Engineer: A histidine sits among the lysines on a helical face of our target, a fungal stress-response A/B barrel domain-containing protein. The binder is an antibody Fv.

Target: MSDIEHIVLWPFKNTSDLEFAAQAIKSTVGKARHDGEPYVLSVKCGTTRPSPPVRSRGFNLASIIRFRTDDDRSYFVKEDPAHKELVGLVKDKLASDILVLDFIDGAVEHIPTTAC

Starting design: VH: EVQLVQSGAEVKKPGSSVKVSCKASGYTFIYSVMHWVRQAPGQGLEWIGEIEPGHGVTNYNQKFKDRATLTVDKSTSTAYMELSSLRSEDTAVYYCAREFQLFAWGGLLGIWGQGTLVTVSS VL: DIQMTQSPSSVSASVGDRVTITCKASQGISAQLAWYQQKPGKSPKLLIYAVGFLMSGVPSRFSDSGSGTDFTLTISSLQPEDFATYFCQQTYDDSPTFGGGTKVEIK

Predicted complex (target, then binder):
């Protein structure tokens, strides 16, 4: 079980942009191809729900993209034109930087602090 | 307003070490990777390394990995770069720079400290 | 390491001139390239990233183009505040590298 869960937390300026942003994420991720073949295992995207006490810290949309390997995640970020298209659609609608978290389900590891 | 304020200029002898500080303000310190870049007089920019402050994970330019140490103090929102076994060619302005994290793209240096001149001479 | 070769090393130009700076990567870097401006005694300033994305406040006279290995920064009509040194930077791998710089000077 080595699937990578790629989480992005999005701080959109205006709640009126959330539906557009969710559609843009799903649509552009749905176009992702490597050598003509789809490689994204799944995409989930939705507005963050308020829960008392409020803990969202300004992140009003969340997405999770699942990849088979770290190579697929790296290709999506660095090479796939679908990613650059998504950036172009949403970058000016953000109030601040996004938060990106990658993890493998069930992997609990000590992260070394030394240089590679 | 996001600011990175660095420690003052240093004059060092060959073989010694220097530790440059970079105090961050105006953002949540643990949310952004901090980079260190140097510039020798009249020269270009040379990347030293980076530190993710939430976990303390570092990545170094191979040229510096044996001599550079990047650390953070989360309680004071301060990053540190230590360079050991100094030589005359280490004379440079040393910058800290906050990564502009956009869509999981790394290495984009959006906010820079003012620079710290380190002079290595006998 | 990915080597970034920048040319020319300097250019003499007048206000109003069109200035073009090139940057060549030693291997394909897709569009993972950034441009910085540095004035004497100042820290570098990020201008453009990932080919075509201008930082906030950067005038529209600045543009870039390229993909793969060959990249270009253009200043369409040089202004007095644009006399500076410009650096490219690849952000493709985990060890970013900079071009050698191009100094834009008053003719």
């Amino acid at each position: 079980m080595s699937d990578i869960e790629h989480i992005v937390l999005w701080p959109f300026k205006n709640t009126s942009d959330l539906e557009f942003a969710a559609q843009a994420i799903k649509s552009t991720v749905g176009k992702a191809r490597h050598d003509g073949e789809p490689y994204v295992l799944s995409v989930k995207c939705g507005t963050t729900r308020p829960s008392p006490p409020v803990r969202s810290r300004g992140f009003n949309l969340a997405s999770i993209i699942r990849f088979r390997t770290d190579d697929d995640r790296s290709y999506f970020v660095k090479e796939d034109p679908a990613h650059k298209e998504l950036v172009g659609l949403v970058k000016d609608k953000l109030a601040s930087d996004i938060l990106v978290l990658d993890f493998i389900d069930g992997a609990v590891e000590h992260i070394p602090t030394t240089a590679c | 307003e996001v600011q990175l304020v660095q420690s003052g200029a240093e004059v060092k002898k060959p073989g010694s070490s220097v530790k440059v500080s970079c105090k961050a303000s105006g953002y949540t310190f643990i949310y952004s990777v901090m980079h260190w870049v140097r510039q020798a007089p009249g020269q270009g920019l040379e990347w030293i390394g980076e530190i993710e402050p939430g976990h303390g994970v570092t990545n170094y330019n191979q040229k510096f990995k044996d001599r550079a140490t990047l650390t953070v103090d989360k309680s004071t929102s301060t990053a540190y770069m230590e360079l050991s076994s100094l030589r005359s060619e280490d004379t440079a302005v040393y910058y800290c720079a906050r990564e502009f994290q956009l869509f999981a793209w790394g290495g984009l240096l959006g906010i820079w400290g003012q620079g710290t001149l380190v002079t290595v001479s006998s | 390491d990915i080597q970034m070769t920048q040319s020319p090393s300097s250019v003499s130009a007048s206000v109003g001139d069109r200035v073009t700076i090139t940057c060549k990567a030693s291997q394909g870097i897709s569009a993972q390239l950034a441009w910085y401006q540095q004035k004497p005694g100042k820290s570098p300033k990020l201008l453009i990233y990932a080919v075509g994305f201008l930082m906030s406040g950067v005038p529209s006279r600045f543009s870039d183009s390229g993909s793969g290995t060959d990249f270009t920064l253009t200043i369409s009509s040089l202004q007095p505040e644009d006399f500076a040194t410009y650096f490219c930077q690849q952000t493709y791998d985990d060890s970013p590298t900079f071009g050698g710089g191009t100094k834009v000077e008053i003719k």

Analyst: Every structure and verdict here comes from computation, with no affinity measured. H: and L: mark the antibody's heavy and light chains, each numbered sequentially, and unprefixed residues are the target's.

Engineer: What do H:W105F, L:Q32N and L:F53L do together?

Analyst: The predicted effect is neutral, so the start remains the running best. H:F105 keeps contact with H83 but loses tryptophan's hydrogen bonds to it and the V77 backbone. L:L53 covers only V87, where phenylalanine also covers K84, G88 and K91. New hydrogen bonds, including one from L:N32 to the K78 backbone, may compensate.

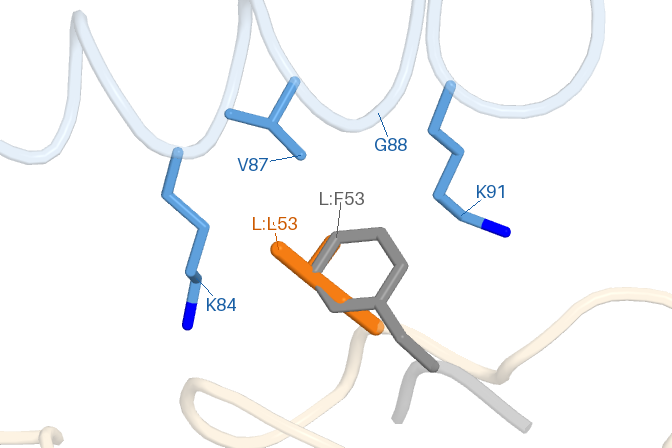
L:F53L beside K84, V87, G88 and K91, with the old side chain gray, the new one orange and target residues blue. Dashes in these pictures mark polar contacts in a single prediction; the text counts only contacts that most of the models share.

Engineer: And H:F103T, in CDR-H3?

Analyst: It outperforms the start by far in silico and becomes the running best. Phenylalanine contacts a largely hydrophobic patch including W10, V87, L94 and I98, whereas threonine rests against H83. Meanwhile H:Q101 gains a backbone hydrogen bond to D97, and H:Y31 reaches L99. Perhaps the smaller residue lets the loop settle better.

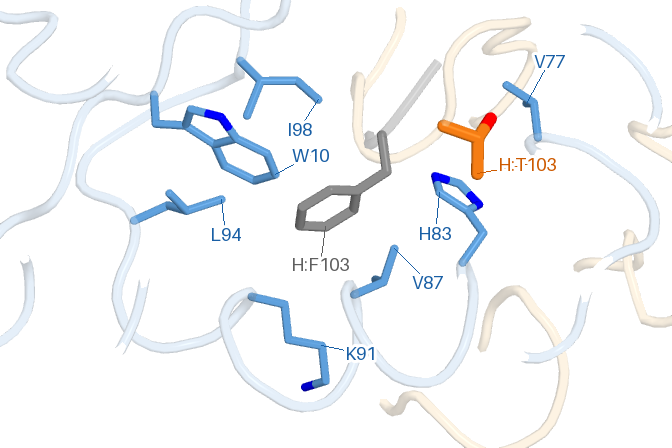
H:F103T amid W10, H83, V87, L94 and I98.

Engineer: What about H:S32D, in CDR-H1?

Analyst: That is a far poorer predicted binder, so serine stays. Serine only grazes D97, while aspartate puts a second negative charge beside it, probably causing repulsion.

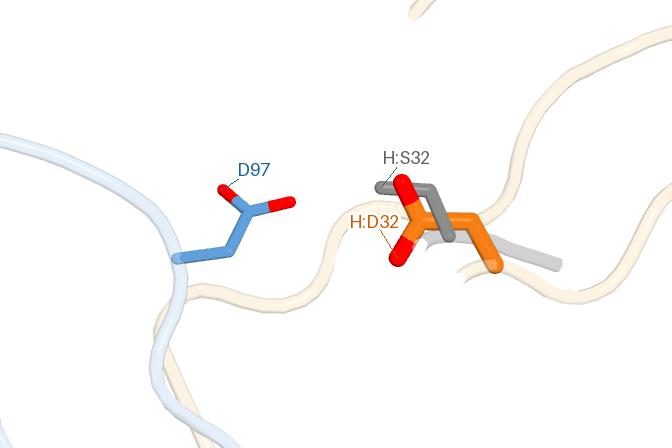
H:S32D next to D97.

Engineer: How do H:F100S, H:L102I and L:F53L fare?

Analyst: They underperform in silico and are dropped. Both heavy-chain positions make only marginal contact before and after, while L:L53 gives up K84 and G88. Losing the ring's broad coverage of the helix may matter, but this step doesn't isolate it.

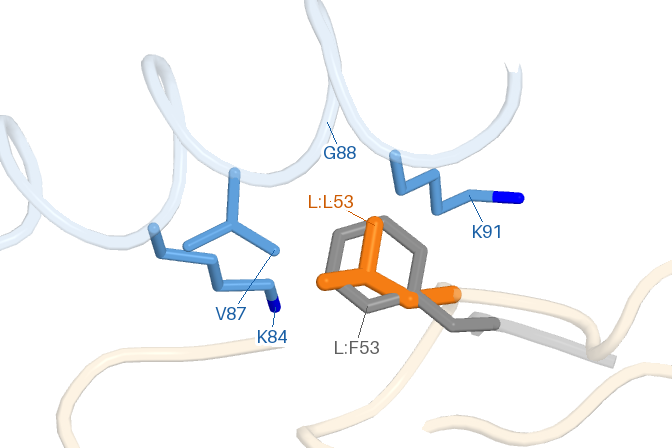
L:F53L with K84, V87, G88 and K91.

Engineer: And L:L54Q, in CDR-L2?

Analyst: Predicted binding is about unchanged, and leucine stays. Either residue merely brushes K91, suggesting that this side chain contributes little.

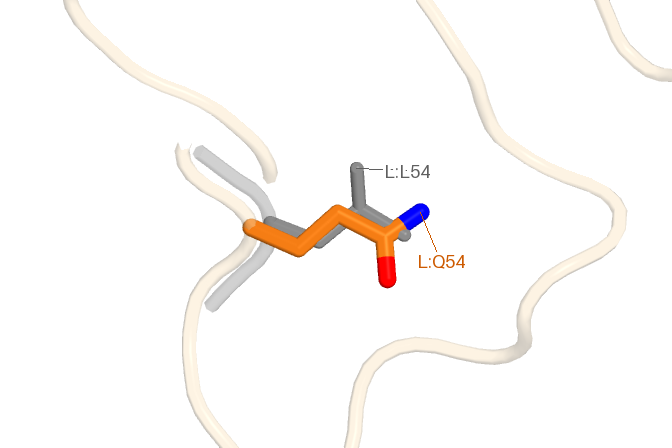
L:L54Q, with no target residue near enough to draw.

Engineer: What comes of H:Y31K with H:L102N?

Analyst: The predicted effect is strongly negative, and neither is kept. In the running best, H:Y31 lies against F59 and L99, and H:L102 skims K91, L94 and I98. Charged or polar replacements may suit those mostly greasy neighbours poorly, but the variant cannot be placed reliably, so its contacts are unknown.

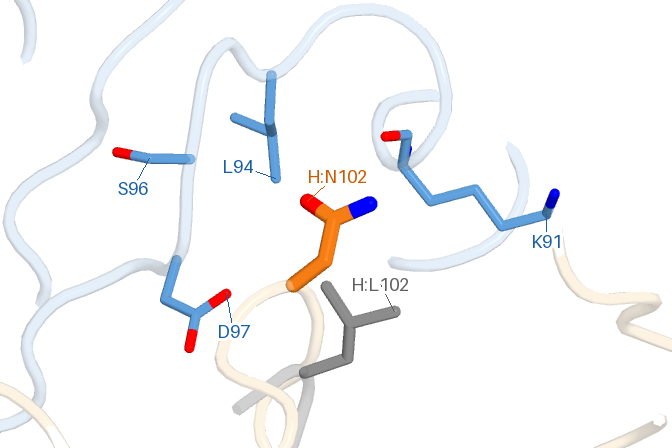
H:L102N laid onto the earlier design's pose, near K91, L94, S96 and D97.

Engineer: And H:W105F with L:V51T?

Analyst: This pair makes a poorer predicted binder and is set aside. H:F105 keeps tryptophan's contact with V77 and adds K78, while L:T51 preserves the backbone hydrogen bond to K84. H:Y31 loses L99, but other contacts appear, so the contacts don't clearly explain the decline.

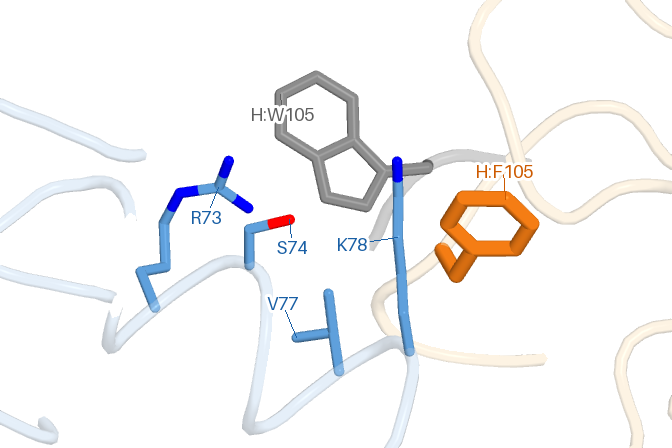
H:W105F near R73, S74, V77 and K78.

Engineer: What about H:L102I with H:A104D?

Analyst: They give a better predicted binder, and both enter the running best. H:A104 touches just V77; aspartate hydrogen-bonds to H6 and H83 and also lies against V77 and V100. A carboxylate can accept hydrogen bonds from both histidines, which plausibly helps. H:I102 also sits more snugly against K91 and L94 than leucine does, so neither mutation gets sole credit.

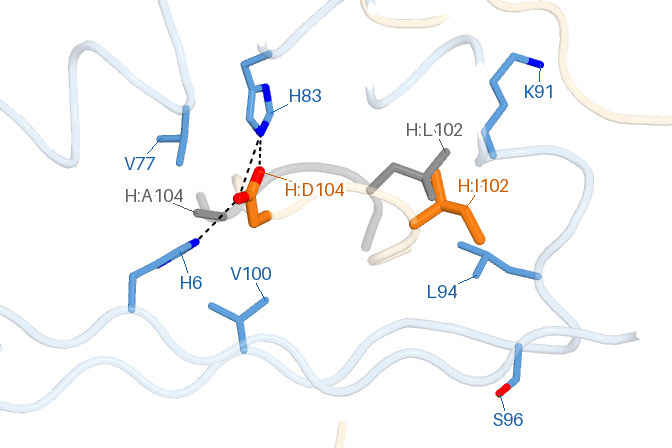
H:A104D and H:L102I among H6, V77, H83, K91, L94 and V100.

Engineer: How does L:S30E do, in CDR-L1?

Analyst: It underperforms in silico, so serine remains. Serine's hydrogen bond to the K78 backbone disappears, and glutamate lands against E79, where the like charges probably repel.

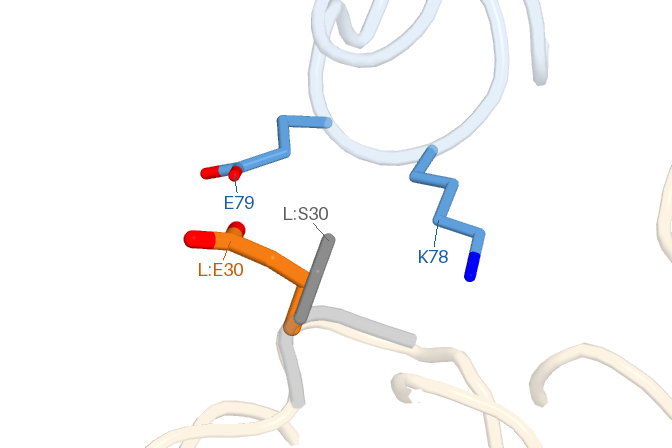
L:S30E beside K78 and E79.

Engineer: And H:F100S, L:Y49E and L:Y92F?

Analyst: Their predicted effect is negative, and none carries forward. The framework residue L:E49 turns a glancing contact with K91 into a salt bridge, and H:S100 stays peripheral. In CDR-L3, however, L:F92 lacks the hydroxyl that hydrogen-bonds to E79, and elsewhere H:I102 loses L94. Those losses may outweigh the new charge pair.

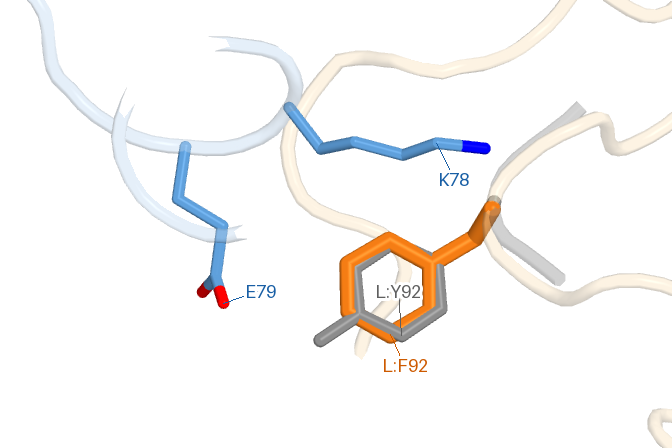
L:Y92F alongside K78 and E79.

Engineer: What does H:T103L do?

Analyst: It yields a poorer predicted binder, so threonine stays. Leucine keeps the contact threonine now makes with V87 and adds H83, but H:D104 loses its hydrogen bond to that histidine. As with phenylalanine here, extra bulk seems to disturb the neighbouring loop residues.

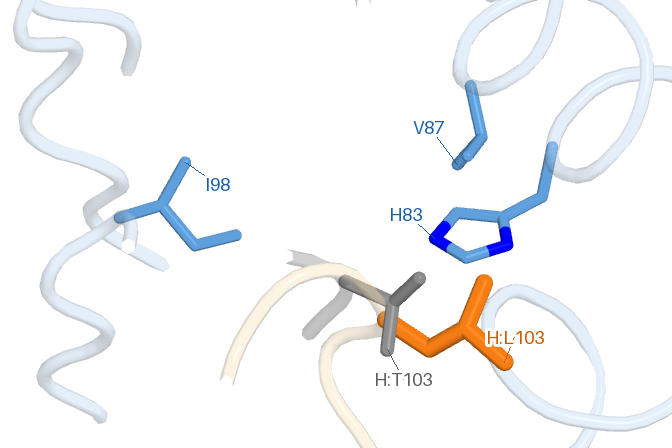
H:T103L near H83, V87 and I98.

Engineer: How about H:T58Y, H:Q101V and L:Q32D?

Analyst: They underperform by a wide margin in silico and are discarded. H:Y58 gains contact with T113 and T114, including a hydrogen bond to T113, and H:V101 retains the backbone bonds to D97 and I98. L:D32 largely loses glutamine's contact with K78, despite the complementary charge. These changes hardly explain so large a drop.

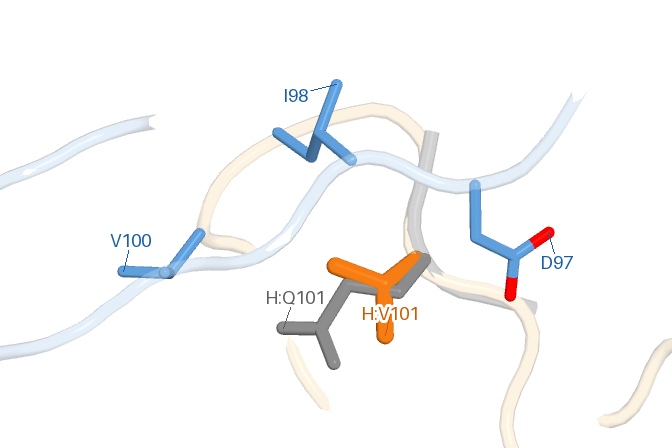
H:Q101V beside D97, I98 and V100.

Engineer: And H:T58R, H:F100S and L:F53Y?

Analyst: The predicted effect is positive, and all three join the running best. L:Y53 keeps the ring's four helix partners and adds a hydrogen bond to the K84 backbone. Both mutated heavy-chain positions stay at the fringe. Elsewhere H:Y31 bonds to R57 and H:Q101 settles against I98 and V100, while H:I102 and H:T103 lose packing. The hydroxyl is a plausible contributor, though no variant tests it alone.

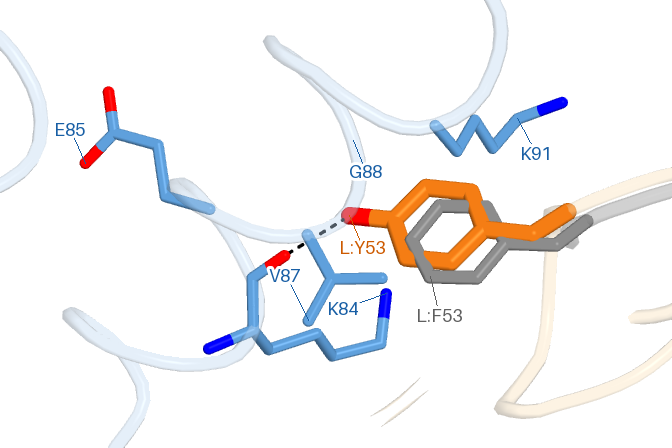
L:F53Y with K84, E85, V87, G88 and K91.

Engineer: What about H:D104E?

Analyst: It comes out about level in silico, so aspartate stays. Glutamate bonds to the same two histidines and also reaches V8, while H:W105 loses contact with H83. Either length of acid appears to fit.

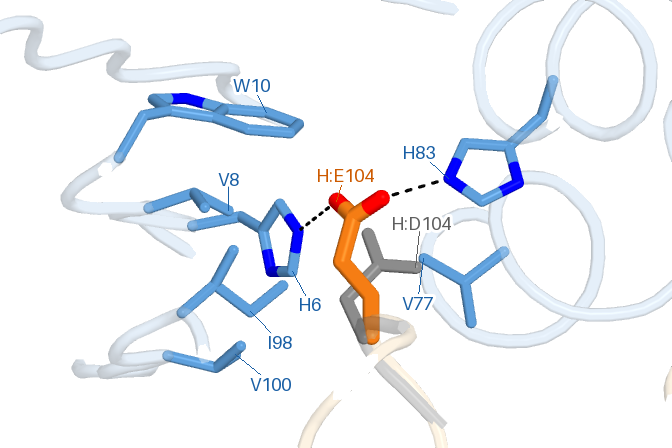
H:D104E among H6, V8, V77, H83 and V100.

Engineer: Which design is best overall?

Analyst: The one carrying H:T58R, H:F100S, H:L102I, H:F103T, H:A104D and L:F53Y. It is a far better predicted binder than the start, with a confidently modelled interface.

Its sequence: VH: EVQLVQSGAEVKKPGSSVKVSCKASGYTFIYSVMHWVRQAPGQGLEWIGEIEPGHGVRNYNQKFKDRATLTVDKSTSTAYMELSSLRSEDTAVYYCARESQITDWGGLLGIWGQGTLVTVSS VL: DIQMTQSPSSVSASVGDRVTITCKASQGISAQLAWYQQKPGKSPKLLIYAVGYLMSGVPSRFSDSGSGTDFTLTISSLQPEDFATYFCQQTYDDSPTFGGGTKVEIK

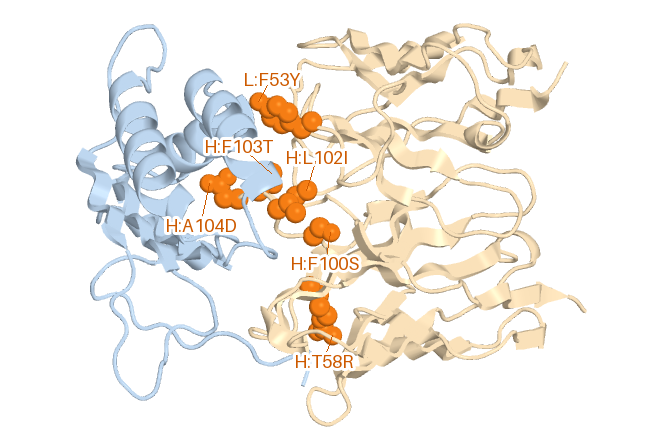
The whole final complex, with the target pale blue, the binder pale orange and side chains that differ from the start as orange spheres.

Engineer: So what does this target want from a binder?

Analyst: The predictions favor a CDR-H3 that spans helix and strands, with an acid at H:104 joining H6 and H83, a compact threonine at H:103, and the H:Q101 backbone bonding to D97 and I98. H:W105 lies against K78 and H83, and H:R98 forms a salt bridge with D97.

On the light chain, they favor tyrosines that both pack and hydrogen-bond: L:Y53 along the helix from K84 to K91, and L:Y92 at E79. The case for these tyrosines, and for acid over alanine at H:104, rests on combined mutations.

Single mutations show more directly what to avoid. Predicted binding suffers with bulky hydrophobic residues at H:103, and with acids at H:32 or L:30, where they face D97 and E79 respectively.